The surface this binder covers is a patch of beta strands and neighbouring loops, mixing aromatic, polar and charged side chains. It belongs to a bacterial protein containing an AMP-activated protein kinase glycogen-binding domain.

Target sequence: MKKSDSNKKKSVEFRLQAEPGKNIFVAGTFNNWNPIKMKQTDKGGGLYTITFHLPPGSHEYKFVVDDDWQIDSKNPETVQNAFGSMNSIVTL

Starting antibody Fv: VH: EVQLVQSGAEVKKPGSSVKVSCKASGGILSNKAVNWVRQAPGQGLEWMGGIILRYGTANYAQKFQGRVTITADESTSTAYMELSSLRSEDTAVYFCARWVKVGGKNAEIWGQGTMVTVSS VL: QSVLTQPPSASGTPGLRVTISCSGSSSNMGGGKVNWYQHLPGTAPKLLIHSNNKRASGVPDRFSGSKSGTSASLAISGLQSEDEADYYCAAASEALQIMVFGGGTKLTVL

Residues are numbered sequentially along each chain. Every structure and binding effect here is computed, not measured. The starting design, which has no reliably modelled position on the target, is the initial running best.

## Step 1: Heavy-chain 106

Heavy-chain asparagine 106 to threonine alters CDR-H3, where no contacts can yet be assigned. Is this variant a weaker or stronger partner for the target?

Prediction: Apparently neither. Exchanging small polar residues leaves the placement uncertain, and the starting design stays.

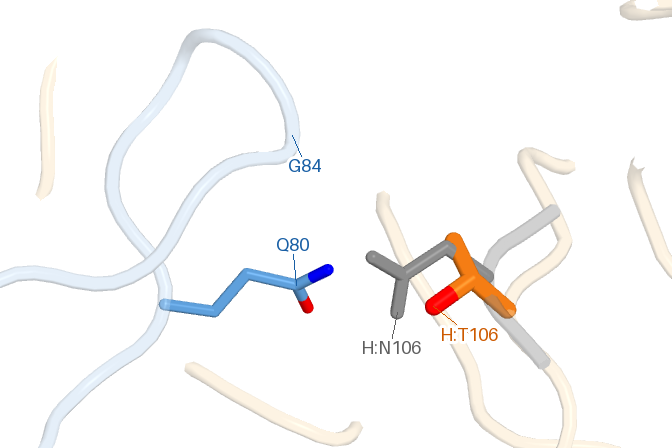
Heavy-chain asparagine 106 to threonine, with the old side chain gray, the new one orange, and target Gln80 and Gly84 blue. Dashes in these pictures mark polar contacts in a single prediction; the text follows the consensus of the predictions, so the two can differ.

## Step 2: Light-chain 31 and 95

Light-chain glycine 31 to asparagine and alanine 95 to tyrosine enlarge CDR-L1 and CDR-L3 residues with no known partners. Do they compromise recognition of the target?

Prediction: Yes, recognition is compromised. The pair is dropped, with no dependable contacts to explain why.

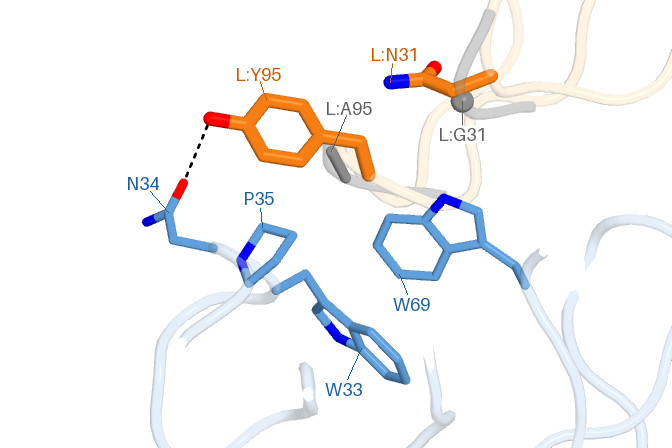
Light-chain glycine 31 to asparagine and alanine 95 to tyrosine, with target Trp33, Asn34, Pro35 and Trp69.

## Step 3: Heavy-chain 55 and light-chain 31

Heavy-chain tyrosine 55 to tryptophan, in CDR-H2, comes with light-chain glycine 31 to arginine. Neither original residue has established contacts. Is the effect on affinity enhancing, neutral or detrimental?

Prediction: Neutral. A larger ring and an added positive charge leave the binder unsettled, and neither is kept.

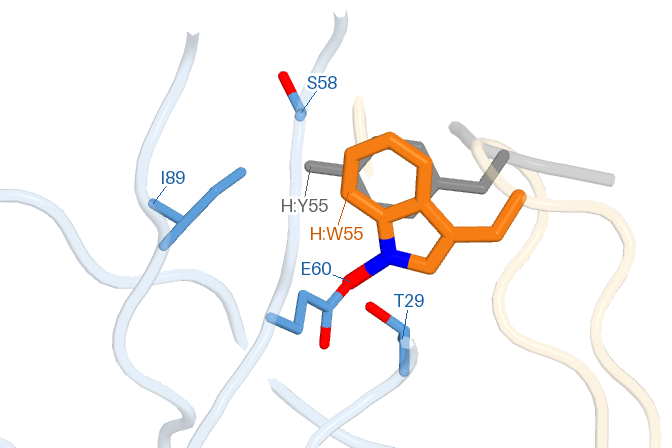
Heavy-chain tyrosine 55 to tryptophan, with target Thr29, Ser58, Glu60 and Ile89.

## Step 4: Light-chain 30

Light-chain glycine 30 to phenylalanine puts a ring on a CDR-L1 position with no known partner. Does it make the antibody a weaker binder?

Prediction: No, binding is about the same. The docking remains uncertain, and glycine stays.

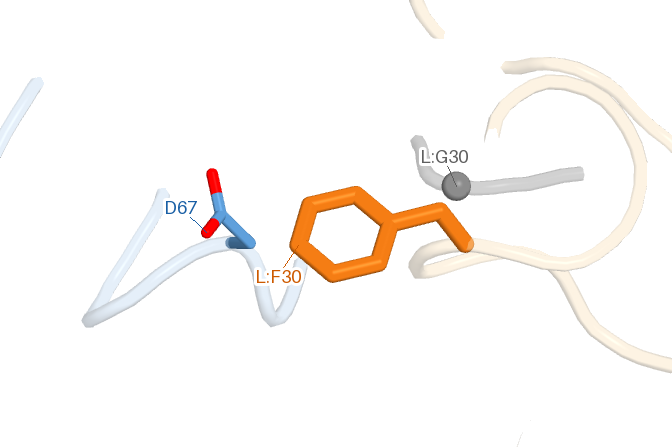
Light-chain glycine 30 to phenylalanine, with target Asp67.

## Step 5: Heavy-chain 106 and light-chain 31

Heavy-chain asparagine 106 to lysine and light-chain glycine 31 to tryptophan add charge and bulk where contacts are still undefined. Is this a weaker or stronger partner?

Prediction: Weaker, it appears. The model cannot place this variant firmly either, so the cause is unknown. Both changes are discarded.

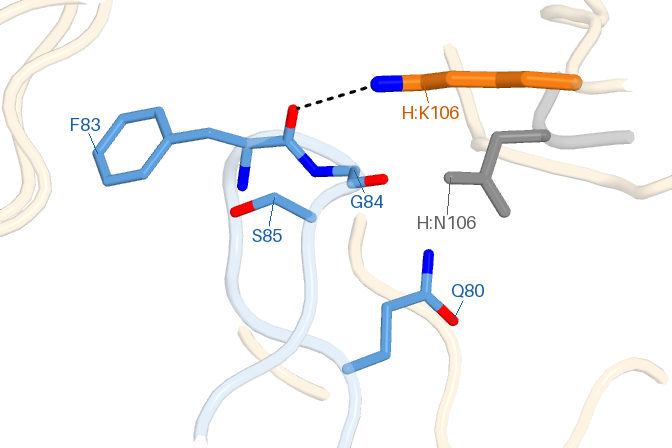
Heavy-chain asparagine 106 to lysine, with target Gln80, Phe83, Gly84 and Ser85.

## Step 6: Light-chain 31 and 97

Light-chain glycine 31 to proline and glutamine 97 to histidine alter CDR-L1 and CDR-L3, again without established contacts. Does recognition suffer?

Prediction: Yes, it suffers. Proline restricts a backbone that glycine leaves flexible, but with no trustworthy docking, neither change can be singled out. Both are dropped.

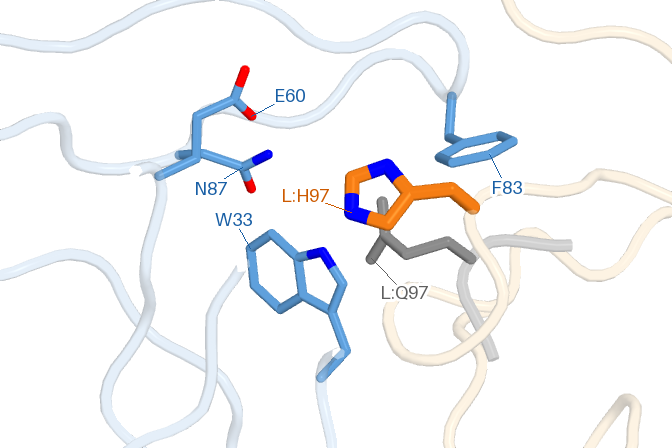
Light-chain glutamine 97 to histidine, with target Trp33, Glu60, Phe83 and Asn87.

## Step 7: Heavy-chain 106

Heavy-chain asparagine 106 to glutamine lengthens an amide side chain that has no assigned partner. Is that enhancing, neutral or detrimental for affinity?

Prediction: Neutral. The extra reach brings no settled interface, and the starting design remains the running best.

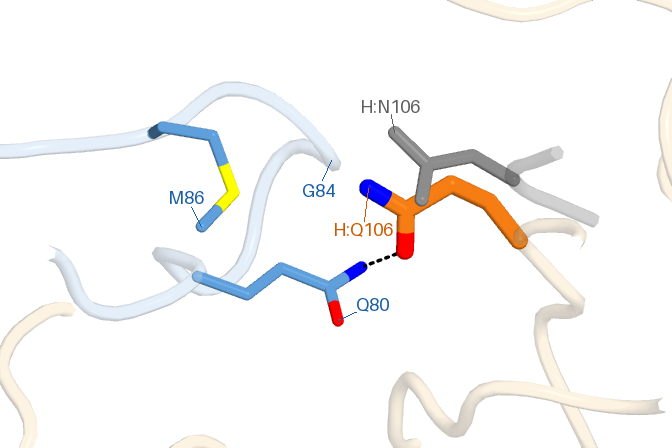
Heavy-chain asparagine 106 to glutamine, with target Gln80, Gly84 and Met86.

## Step 8: Heavy-chain 99 and 106

Heavy-chain tryptophan 99 to phenylalanine joins asparagine 106 to threonine, both at CDR-H3 positions without reliable contacts. Do they make a weaker binder?

Prediction: No, a far stronger one, and it becomes the running best. The complex now has a defined arrangement. Heavy-chain Phe99 lies against the target's Gln80, Ala82, Phe83 and Gly84, while heavy-chain Thr106 hydrogen-bonds to that Gln80. Threonine alone made little difference in step 1, so phenylalanine seems to matter, by itself or in combination. Its smaller ring may settle more readily against this stretch.

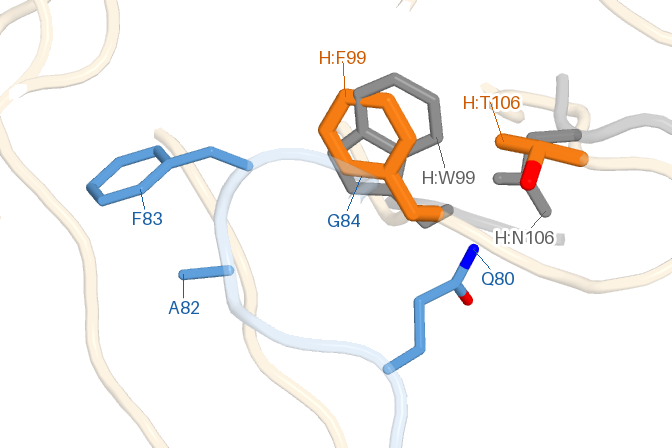
Heavy-chain tryptophan 99 to phenylalanine and asparagine 106 to threonine, with target Gln80, Ala82, Phe83 and Gly84.

## Step 9: Light-chain 30

Light-chain glycine 30 to leucine replaces a residue with no consistent target contact. Is the variant a weaker or stronger partner?

Prediction: Stronger, it appears, and the change is kept. Leucine only grazes the target's Asp67, which hardly explains the gain. It may instead steady CDR-L1.

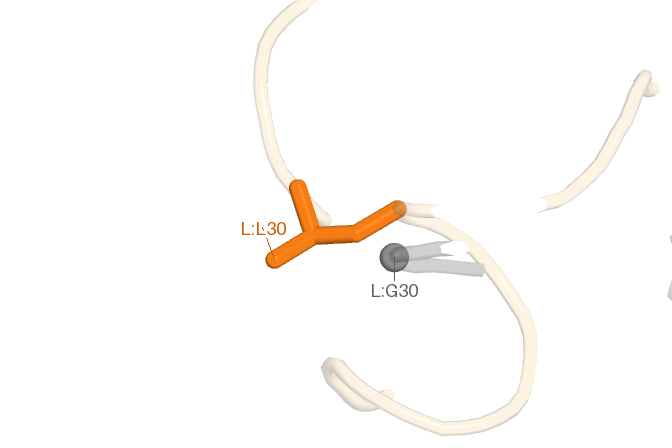
Light-chain glycine 30 to leucine, with no target residue close enough to be drawn.

## Step 10: Light-chain 95

Light-chain alanine 95 to arginine replaces a methyl group resting on the target's Trp69. Does it compromise recognition?

Prediction: No, recognition improves, giving a new running best. Arginine keeps the Trp69 contact and also reaches the target's Asn34, packing against it and forming a hydrogen bond. A long side chain with a polar tip probably suits this mixed aromatic and polar patch.

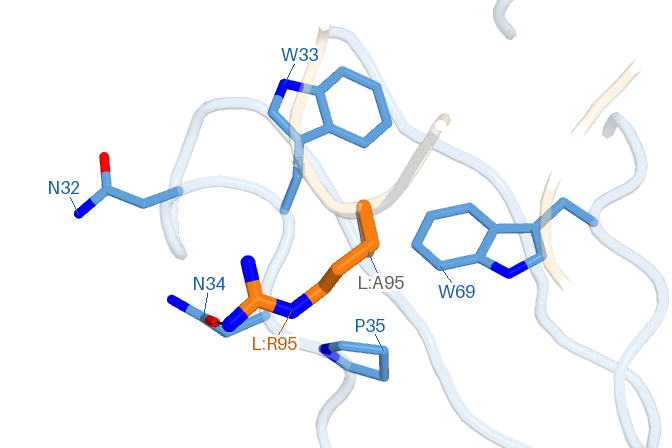
Light-chain alanine 95 to arginine, with target Asn32, Trp33, Asn34, Pro35 and Trp69.

## Step 11: Light-chain 92

Light-chain alanine 92 to isoleucine enlarges a CDR-L3 residue touching the target's Phe83. Is the effect on affinity enhancing, neutral or detrimental?

Prediction: Detrimental, so alanine stays. Isoleucine still meets Phe83, but light-chain Asn35 loses its hydrogen bond to that target residue's backbone. The branched side chain probably crowds a snug site.

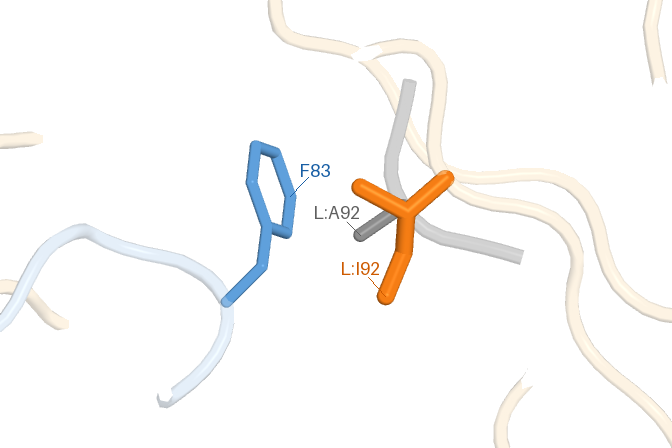
Light-chain alanine 92 to isoleucine, with target Phe83.

## Step 12: Light-chain 92 and 99

Light-chain alanine 92 to leucine and methionine 99 to isoleucine reshape residues that both contact the target's Phe83. Do they weaken binding?

Prediction: Yes, greatly, and both are rejected. Each still touches Phe83, but the binder shifts. Heavy-chain Tyr55 loses the target's Thr29 and Glu60, including the Glu60 hydrogen bond, and meets Ser58 instead. Heavy-chain Ala33 newly touches target Asn81, and light-chain Glu94 touches target Phe83, without making up the loss. Crowding is plausible again, though the two changes cannot be separated.

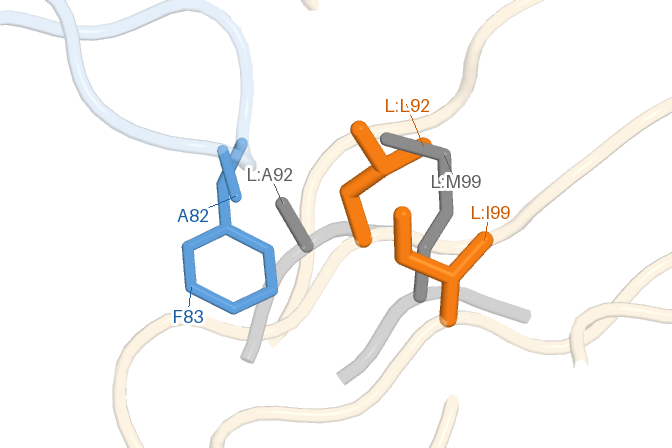
Light-chain alanine 92 to leucine and methionine 99 to isoleucine, with target Ala82 and Phe83.

## Step 13: Light-chain 30 and 95

Light-chain leucine 30 to tyrosine comes with arginine 95 to tyrosine. The leucine brushes the target's Asp67, and the arginine engages its Asn34 and Trp69. Is this partner weaker or stronger?

Prediction: Weaker, it appears, so the running best stands. Light-chain Tyr30 packs against target Asp67, light-chain Tyr95 against target Pro35 and Trp69, and the heavy-chain Val100 backbone gains a hydrogen bond to target Gln80. Losing arginine's bond to Asn34 may outweigh these, but either tyrosine could be responsible.

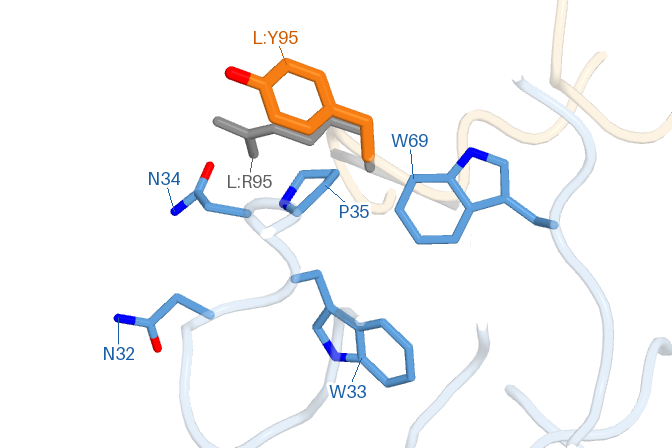
Light-chain arginine 95 to tyrosine, with target Asn32, Trp33, Asn34, Pro35 and Trp69.

## Step 14: Light-chain 33 and 93

Light-chain lysine 33 to asparagine is paired with serine 93 to asparagine. The lysine forms a salt bridge with the target's Asp68 and hydrogen-bonds to its Trp69 backbone, while the serine has no lasting contact. Is recognition compromised?

Prediction: No, recognition improves, and both changes are carried forward. Light-chain Asn33 trades lysine's partners for packing and a hydrogen bond with the target's Ser85. Light-chain Asn93 has no persistent partner. A short polar contact may be worth more here than a salt bridge from a flexible lysine, though an indirect effect of Asn93 remains possible.

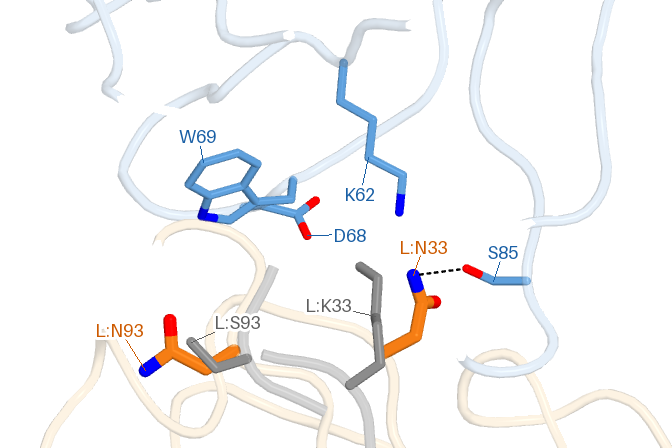
Light-chain lysine 33 to asparagine and serine 93 to asparagine, with target Lys62, Asp68, Trp69 and Ser85.

## Step 15: Heavy-chain 99 and light-chain 95

Heavy-chain phenylalanine 99 to tryptophan and light-chain arginine 95 to alanine restore starting residues. The phenylalanine now touches the target's Ala82, Phe83 and Gly84, and the arginine its Pro35 and Trp69. Is the effect on affinity enhancing, neutral or detrimental?

Prediction: Detrimental, and neither is retained. Tryptophan keeps the ring's contacts and adds a hydrogen bond to the target's Ala82 backbone, so it can fit here. Alanine keeps Trp69 but loses Pro35. Given step 10, removing arginine could account for the decline, leaving tryptophan's share uncertain.

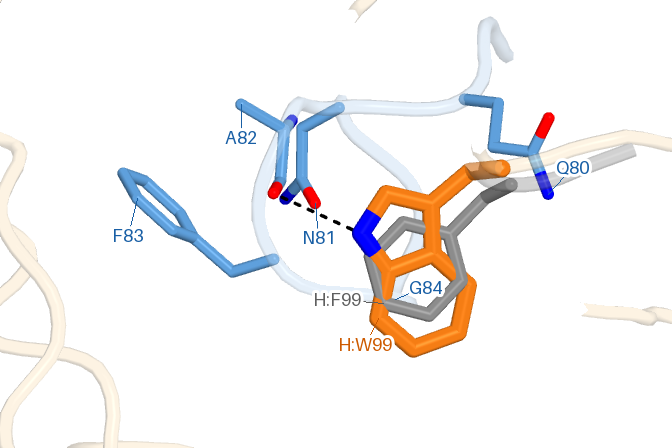
Heavy-chain phenylalanine 99 to tryptophan, with target Gln80, Asn81, Ala82, Phe83 and Gly84.

## Step 16: Light-chain 27

Light-chain serine 27 to alanine removes a CDR-L1 hydroxyl with no regular target contact. Does it make a weaker binder?

Prediction: No, binding is essentially unchanged. Alanine has no steady partner either, which probably explains the indifference. Serine stays.

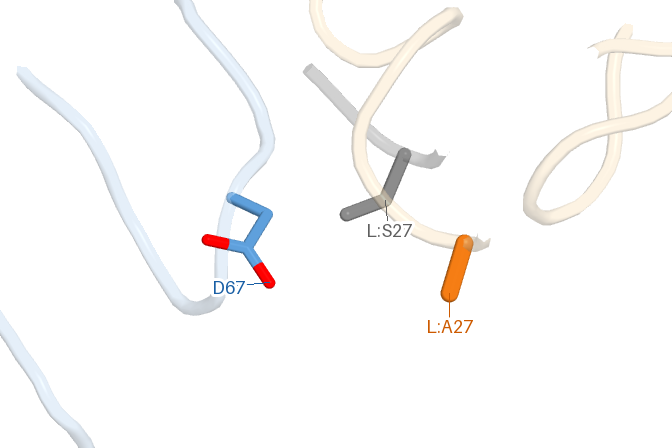
Light-chain serine 27 to alanine, with target Asp67.

## What the target wants

The overall best is the step 14 design, predicted to bind far better than the start, through a confidently modelled interface. It carries heavy-chain Phe99 and Thr106 and light-chain Leu30, Asn33, Asn93 and Arg95.

Final sequence: VH: EVQLVQSGAEVKKPGSSVKVSCKASGGILSNKAVNWVRQAPGQGLEWMGGIILRYGTANYAQKFQGRVTITADESTSTAYMELSSLRSEDTAVYFCARFVKVGGKTAEIWGQGTMVTVSS VL: QSVLTQPPSASGTPGLRVTISCSGSSSNMLGGNVNWYQHLPGTAPKLLIHSNNKRASGVPDRFSGSKSGTSASLAISGLQSEDEADYYCAAANERLQIMVFGGGTKLTVL

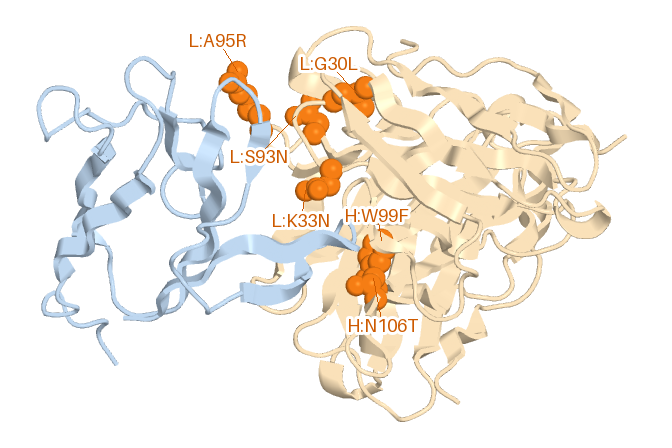
The final complex, with the target pale blue, the binder pale orange, and side chains that differ from the start as orange spheres.

The predictions favor a close fit around the target's Ala82, Phe83 and Gly84. Aromatic heavy-chain Phe99 spans them, heavy-chain Ala33 and Ile52 meet Ala82, and small light-chain Ala92 and flexible Met99 meet Phe83. Polar side chains hydrogen-bond to the target backbone there: heavy-chain Asn35 to Ala82, light-chain Asn35 to Phe83, and light-chain His50 to Gly84. Heavy-chain Thr106 belongs to the favored design, although its Gln80 bond is not among the final contacts.

Around this core, the favored design sets short, polar light-chain Asn33 against target Ser85 and long light-chain Arg95 against target Pro35 and Trp69. Complementary charges pair light-chain Glu94 with target Lys62, and heavy-chain Arg54 with target Glu60, which also hydrogen-bonds to heavy-chain Tyr55. Light-chain Gln97 and heavy-chain Lys101 rest on target Trp33 and Met86, respectively. Leucine is preferred to glycine at light-chain 30, for reasons the contacts leave open.

The predictions argue against branched bulk at light-chain 92 and, less certainly, against giving up light-chain Arg95. Above all, they discourage added packing that costs the hydrogen bonds to the target's Phe83 backbone or Glu60.